# Nanobody variants against a bacterial VOC domain-containing protein

The target is a bacterial VOC domain-containing protein.

Target sequence: MPLNRLVIYAGNVVETARFYEKHFGFKATSLPGDRIVELVAQDGGANIMLHQAAKGQRSGQSTVKLVFDVEDVEAFCRQCAENGLEFGAIHNADGYQFANAKDPCQNSISVSSRAFRKE

Starting nanobody: QVQLQESGGGLVQPGGSLRLSCAASGFTISEDSMYWVRQAPEKGLEWVSVIFAGGGGTYYADSVKGRFTVSRDNAKNTLYLQMNSLKPEDAAQYYCAKVDYSRGSPGVEVRGQGTQVTVSS

Predicted structure:
């Protein structure tokens, strides 16, 4: 059984959908009257389901980080900055780079070139 | 080539109605999320409404909920915004928008030239 879906409880579903569409290439879909906006991955990986957060539900409580594979972390971060997403410092690890940011729900996200590492 | 052209703006009295149109070419409008955004003088862009790809679920900014309705006509490849009970604060340049992924991720936001809505008391 694959891990194919993640659920994000979002205080602002539209803002969160726009964030993942704009910066990470998801296609947001929804049926009329459906309580779920589904972010469909276009380049493989898991889909994200956005559900309206309950009143009073706190953001940023998870210890889980979403990691996106990118070949060129510096170029991706530069492009995102032009589009209004500021990543933190680029970290150099053993044969790859990564950088961290937050989504509108205060979830930790990262872009990483680890998947493209040549050893 | 993605192109978007807004029309239907004009001058209306408070409480009046307008219907905006956005003619799309270079892509199939039902396959992407389509947004209406607006910009008043000396203000940034404000999102107004969205119709999502596929099934066509819709969402609205709190400031327009209950007064505005977004829709699309897939046969005409056209997005609409029905604006009812217009208020002076709705006066703005209105744009339809989408993200264009033809050159990969992250995508590039595409808008038309906009159409002006003026609400005078």
């Amino acid at each position: 059984m694959p891990l194919n879906r993640l659920v994000i409880y979002a205080g602002n579903v539209v803002e969160t959908a726009r964030f993942y569409e704009k910066h990470f290439g998801f296609k947001a879909t929804s049926l009329p009257g459906d309580r779920i906006v589904e972010l469909v991955a276009q380049d493989g990986g898991a889909n994200i389901m956005l559900h309206q957060a309950a009143k009073g539900q706190r953001s940023g409580q998870s210890t889980v980080k979403l990691v996106f594979d990118v070949e060129d972390v510096e170029a991706f971060c530069r492009q995102c900055a032009e589009n209004g997403l500021e990543f933190g410092a680029i970290h150099n690890a053993d044969g790859y780079q990564f950088a961290n940011a937050k989504d509108p729900c205060q979830n930790s996200i990262s872009v990483s070139s680890r998947a493209f590492r040549k050893e | 080539q993605v192109q978007l052209q807004e029309s239907g703006g004009g001058l209306v009295q408070p409480g009046g109605s307008l219907r905006l149109s956005c003619a799309a070419s270079g892509f199939t409008i039902s396959e992407d999320s389509m947004y209406w955004v607006r910009q008043a003088p000396e203000k940034g862009l404000e999102w107004v409404s969205v119709i999502f790809a596929g099934g066509g679920g819709t969402y609205y900014a709190d400031s327009v909920k209950g007064r505005f309705t977004v829709s699309r006509d897939n046969a005409k490849n056209t997005l609409y915004l029905q604006m009812n009970s217009l208020k002076p604060e709705d006066a703005a340049q209105y744009y339809c928008a989408k993200v264009d992924y033809s050159r990969g991720s992250p995508g590039v936001e595409v808008r038309g030239q906009g159409t002006q809505v003026t609400v005078s008391s």

All structures and outcomes here are computed predictions, not measurements, and real binding may differ.

## 1. Y101R

With Y101R in CDR3 (numbering is sequential along each chain), the nanobody is more likely to bind, by the model. Tyr101 lies against target Glu21 and Gly25 and hydrogen-bonds to the Glu21 backbone, whereas arginine keeps only the Gly25 contact. The contacts do not explain the gain. This variant becomes the parent.

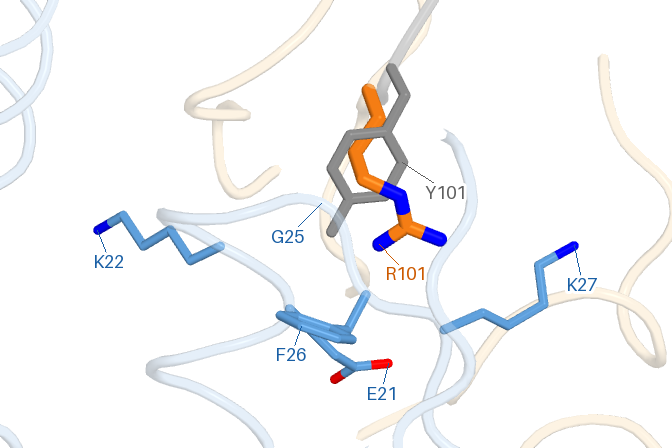
Y101R, with the old side chain gray, the new one orange, and target residues including Glu21 and Gly25 blue. These views use one predicted model apiece and draw its polar contacts as dashes; the description keeps to bonds found in a majority of the models.

## 2. A53G, V99I, R101S

A53G in CDR2 joins V99I and R101S in CDR3, and computed binding goes up. Gly53 gives up packing against target Lys27 but retains its backbone bond to Ala28. The larger Ile99 reaches target Glu21 as well as Lys22, while Ser101 leaves Gly25 and only grazes Glu21. Binder Asp32 gains a salt bridge to target Lys27, which may contribute. All three changes carry forward.

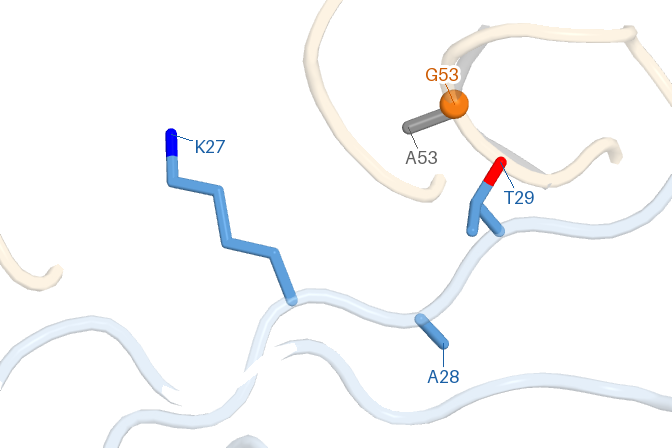
A53G beside target Lys27, Ala28 and Thr29.

## 3. S33T, G57L, R103K

Computed binding rises with S33T, G57L and R103K, one in each CDR. Residue 33 trades a hydrogen bond to target Glu21 for packing against Ala28 and a bond to its backbone. Leu57 rests against target Arg35, giving up glycine's backbone bond to Ser30. Residue 103 has no lasting contact either way.

Binder Gly53 lets go of target Ala28, but it, Gly55 and Gly56 gain hydrogen bonds to target Ser30, suggesting a better-seated CDR2. No change can be credited alone, and together they form the new parent.

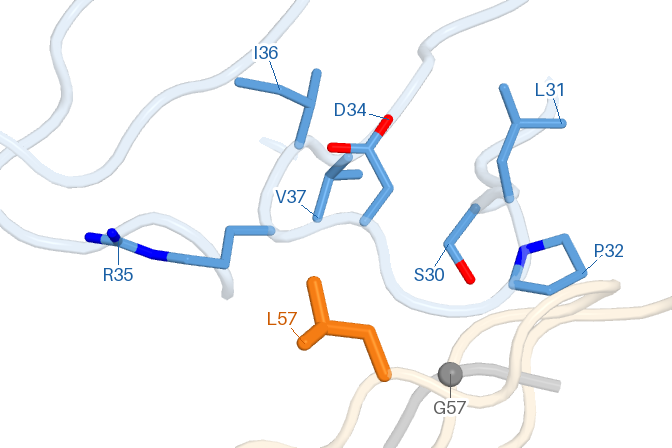
G57L with target Ser30, Arg35 and their neighbors.

## 4. Y35F, G53M, G55A

Y35F, G53M and G55A make the design much less likely to bind, by the model. Phe35 still meets target Val14 and Arg18 but lacks the hydroxyl that bonds to Glu21. Met53 adds packing against target Lys27 and Thr29, and Ala55 against Leu31 and Pro32. These additions apparently cannot offset the missing hydroxyl or the loss of flexible glycines. The parent stays.

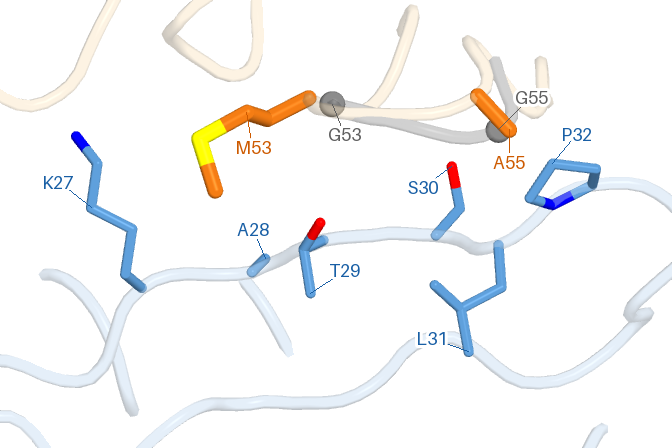
G53M and G55A along target Lys27 through Pro32.

## 5. G104Y, S105L, G107V

The CDR3 changes G104Y, S105L and G107V lower computed binding. Tyr104 finds no stable partner. Leu105 touches target Phe76 in place of serine's contacts with Phe24 and the His23 backbone. Val107 leans on target Lys22 without glycine's backbone bond. Exchanging hydrogen bonds for nonpolar contact may be the cost, and the changes are dropped.

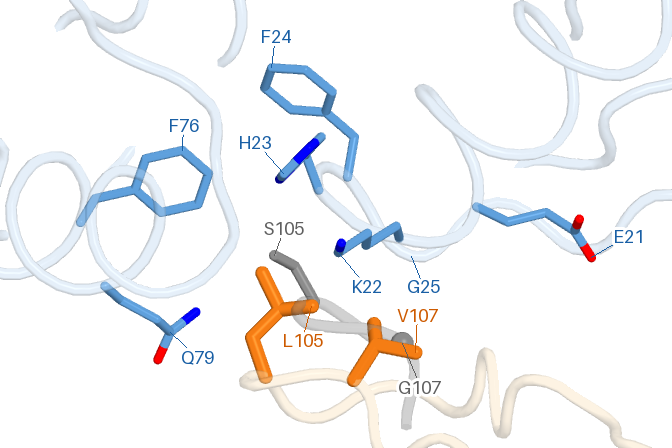
S105L and G107V near target Lys22, His23 and Phe76.

## 6. V50A, G53S, Y59V

A variant carrying V50A, G53S and Y59V in CDR2 is less likely to bind than the parent, by the model. Ser53 adds hydrogen bonds to target Ala28 and Thr29. Ala50 and Val59 still reach target Val14, but tyrosine's contact with Val13 disappears. Smaller side chains probably cover this hydrophobic patch less well.

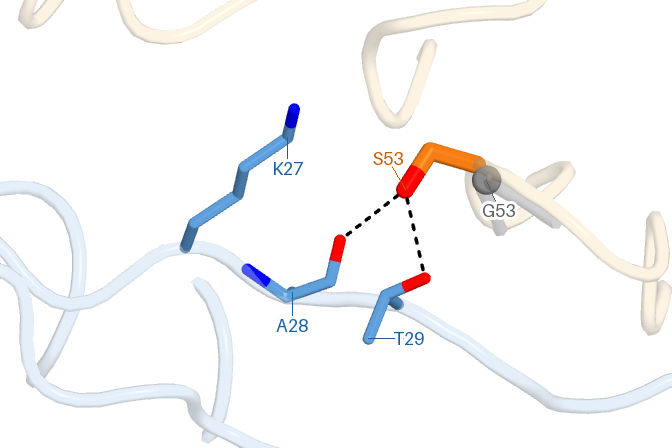
G53S next to target Lys27, Ala28 and Thr29.

## 7. S101Y

With S101Y alone, computed binding goes down. In the parent, Ser101 touches target Gly25 and hydrogen-bonds to the Phe26 backbone. Tyrosine spreads over target Glu21, Gly25, Phe26 and Lys27 but loses that bond. Together with variant 1, this suggests that the ring suits the site poorly despite touching more of it.

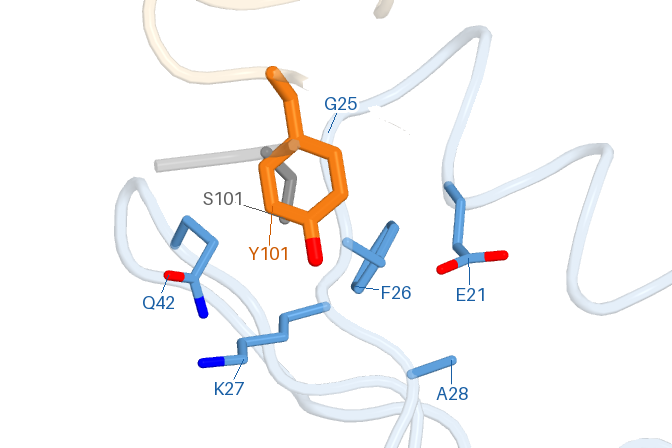
S101Y among target Glu21, Gly25, Phe26 and Lys27.

## 8. Y35A

Y35A in CDR1 sends computed binding sharply down. Tyr35 sits against Val14 and Arg18 on a target helix and hydrogen-bonds to Glu21, and alanine reaches none of them. Binder Thr33 and Ser105 also lose contacts, so the tyrosine appears to anchor the interface.

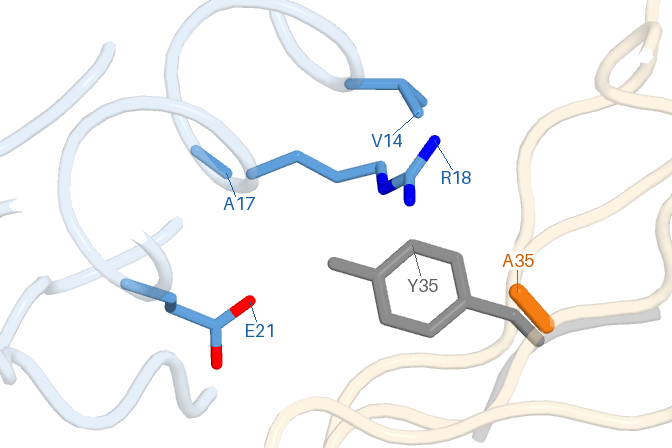
Y35A facing target Val14, Ala17, Arg18 and Glu21.

## 9. E31K, G53A, S101Y

Combining E31K, G53A and S101Y leaves the nanobody far less likely to bind, by the model. Lys31 gains a backbone bond to target Lys27, and Ala53 adds packing against Thr29. Tyr101 bonds to the target Phe26 backbone this time but leaves Gly25. The damage may lie elsewhere, as binder Thr33 loses its packing against target Ala28, and binder Ser105 its hold on His23 and Phe24.

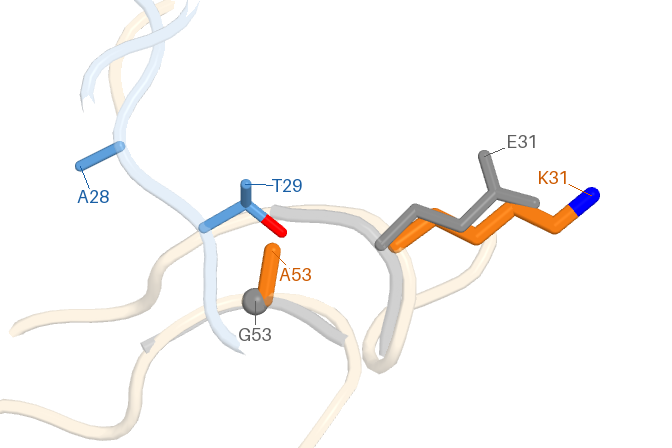
G53A and E31K with target Ala28 and Thr29.

## 10. G53Y, I99H, G107D

Computed binding falls steeply with G53Y, I99H and G107D. Tyr53 lies against target Lys27 and Thr29 but loses the backbone bond to Thr29. His99 lacks isoleucine's contact with target Arg18. Asp107 forfeits the backbone bond to target Lys22 and brings a negative charge near Glu21, which could add repulsion.

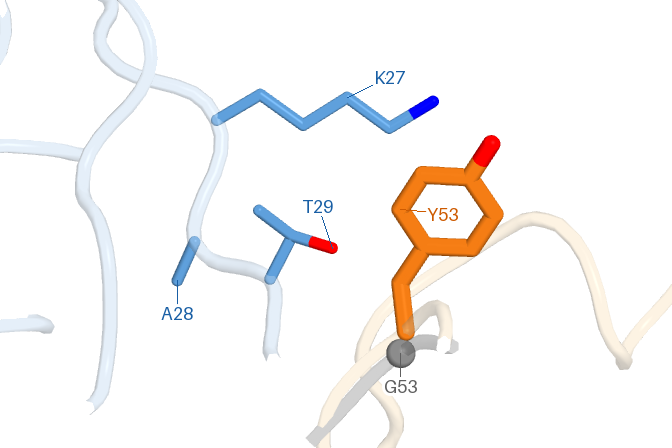
G53Y beside target Lys27, Ala28 and Thr29.

## 11. G53H, G104R, S105T

After G53H, G104R and S105T, the model rates binding as less likely. His53 settles against target Lys27 and Thr29, while binder Asp32 loses its salt bridge to Lys27. Arg104 has no steady partner, and Thr105 merely brushes target Gln79 instead of holding His23 and Phe24. The lost polar contacts are a plausible cause.

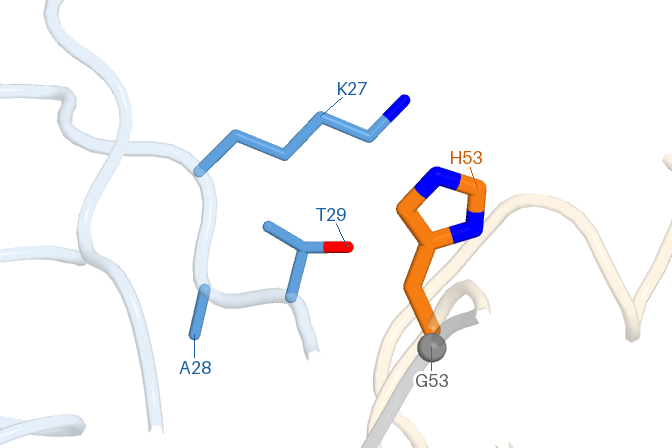
G53H near target Lys27, Ala28 and Thr29.

## 12. Y35W

Y35W on its own reduces computed binding. Tryptophan preserves the packing against target Val14 and Arg18 but not the hydrogen bond to Glu21. The drop is milder than with alanine, which suggests that both the ring and the hydroxyl of Tyr35 contribute.

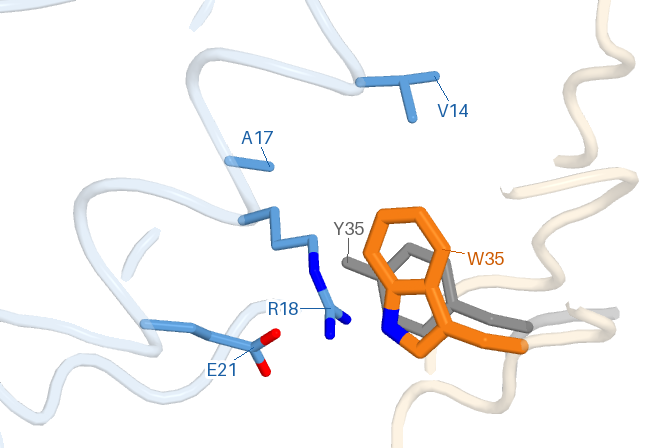
Y35W opposite target Val14, Ala17, Arg18 and Glu21.

## 13. Y35F, L57D, Y59K

Together, Y35F, L57D and Y59K bring a large drop in computed binding. Phe35 again cannot bond to target Glu21. Asp57 leaves target Arg35, despite its opposite charge, to bond with Ser30 and touch Leu31 and Pro32. Lys59 keeps target Val14 but loses Val13. A missing hydroxyl and thinner hydrophobic cover may both matter.

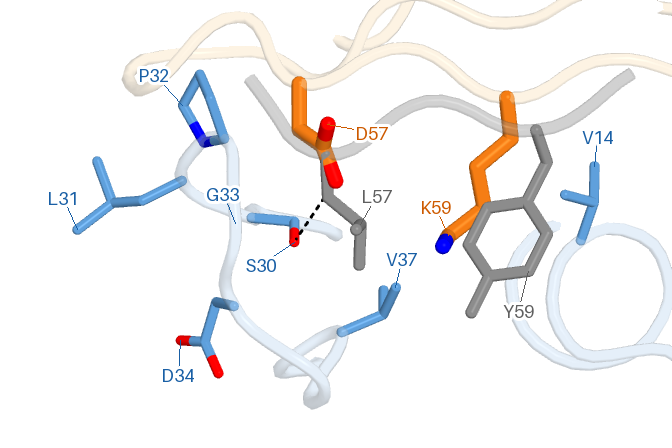
L57D and Y59K with target Val14, Ser30, Leu31 and Pro32.

## 14. G53N, G55Y, G107E

The variant with G53N, G55Y and G107E is much less likely to bind, by the model. Asn53 adds packing against target Thr29, and Tyr55 covers Ser30 through Pro32 while losing some hydrogen bonding to Ser30. Glu107 bonds to the target Lys22 backbone through its side chain instead of its main chain. The glycines may allow loop shapes that larger residues strain.

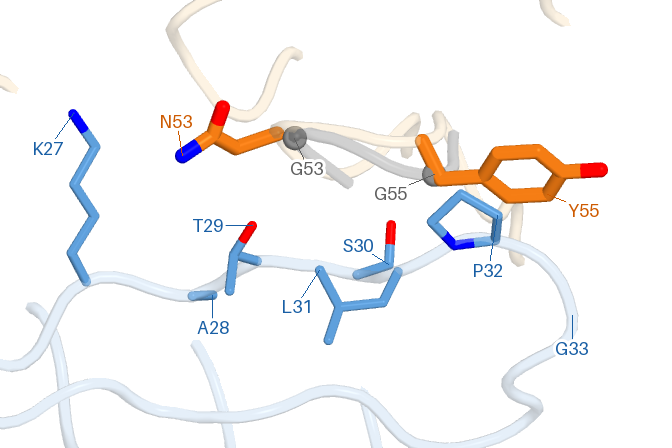
G53N and G55Y along target Lys27 through Gly33.

## 15. D32E, I99T, S105R

D32E, I99T and S105R leave computed binding about level. Glu32 preserves the salt bridge to target Lys27. Thr99 loses target Arg18, and Arg105 abandons His23 and Phe24 to skim Gly25. New contacts from binder Gly104 to target Asp43 and from binder Pro106 to target His23 may compensate. The parent is retained.

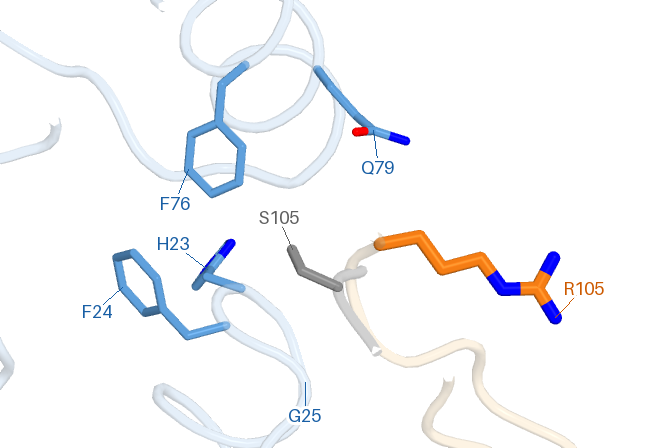
S105R near target His23, Phe24 and Gly25.

## 16. G107Y

Computed binding declines with G107Y. Tyrosine lies across target Lys22 through Gly25, but glycine's backbone bond to Lys22 is gone, and binder Ser101 and Ser105 lose contacts with the same stretch. The added bulk probably displaces CDR3.

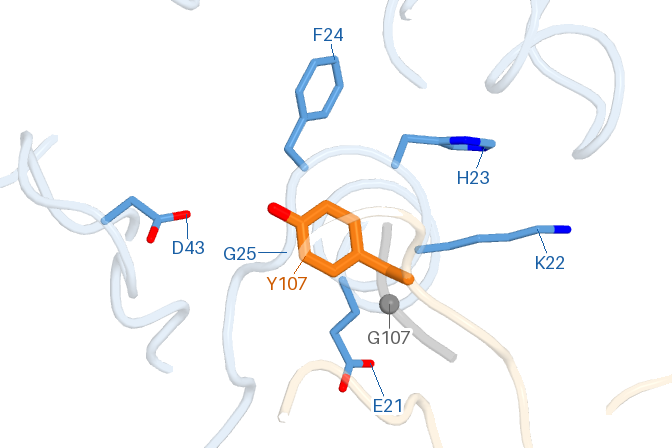
G107Y against target Lys22, His23, Phe24 and Gly25.

## What the predictions favor

The best design is variant 3, which the model finds far more likely to bind than the start. It carries S33T, A53G, G57L, V99I, Y101S and R103K.

Final sequence: QVQLQESGGGLVQPGGSLRLSCAASGFTISEDTMYWVRQAPEKGLEWVSVIFGGGGLTYYADSVKGRFTVSRDNAKNTLYLQMNSLKPEDAAQYYCAKIDSSKGSPGVEVRGQGTQVTVSS

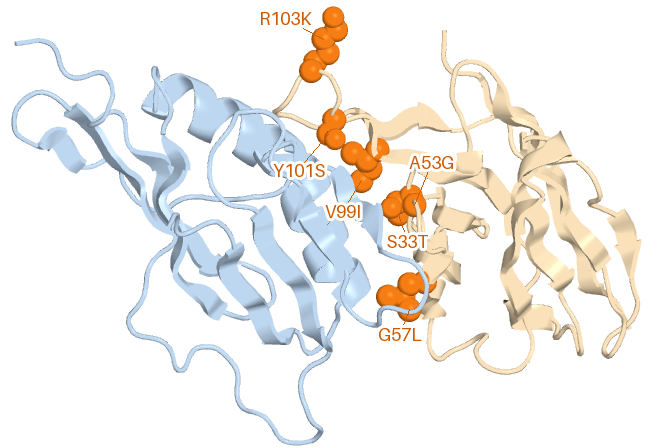
The final complex, with the target pale blue, the binder pale orange, and side chains that differ from the start as orange spheres.

Against the target helix, the predictions favor binder Tyr35, with its ring on Val14 and Arg18 and its hydroxyl on Glu21. Around it, binder Trp47, Val50, Phe52, Tyr59 and Ile99 supply hydrophobic cover.

Along the target strand, they favor an acidic binder residue 32 for target Lys27, binder Thr33 against Ala28, and CDR2 glycines at 53, 55 and 56 bonding to Ser30. Nearby, binder Leu57 rests on target Arg35. These preferences are less certain, since none was tested alone.

In CDR3, small residues that bond to the target backbone fare well: Ser101 with target Phe26, and Gly107 with target Lys22. Binder Ser105 appears more replaceable.

The predictions argue against replacing Tyr35, against tyrosine at 101 or 107 and, more tentatively, against filling in the CDR2 glycines or giving up Tyr59. Extra packing tends not to pay when it costs these hydrogen bonds.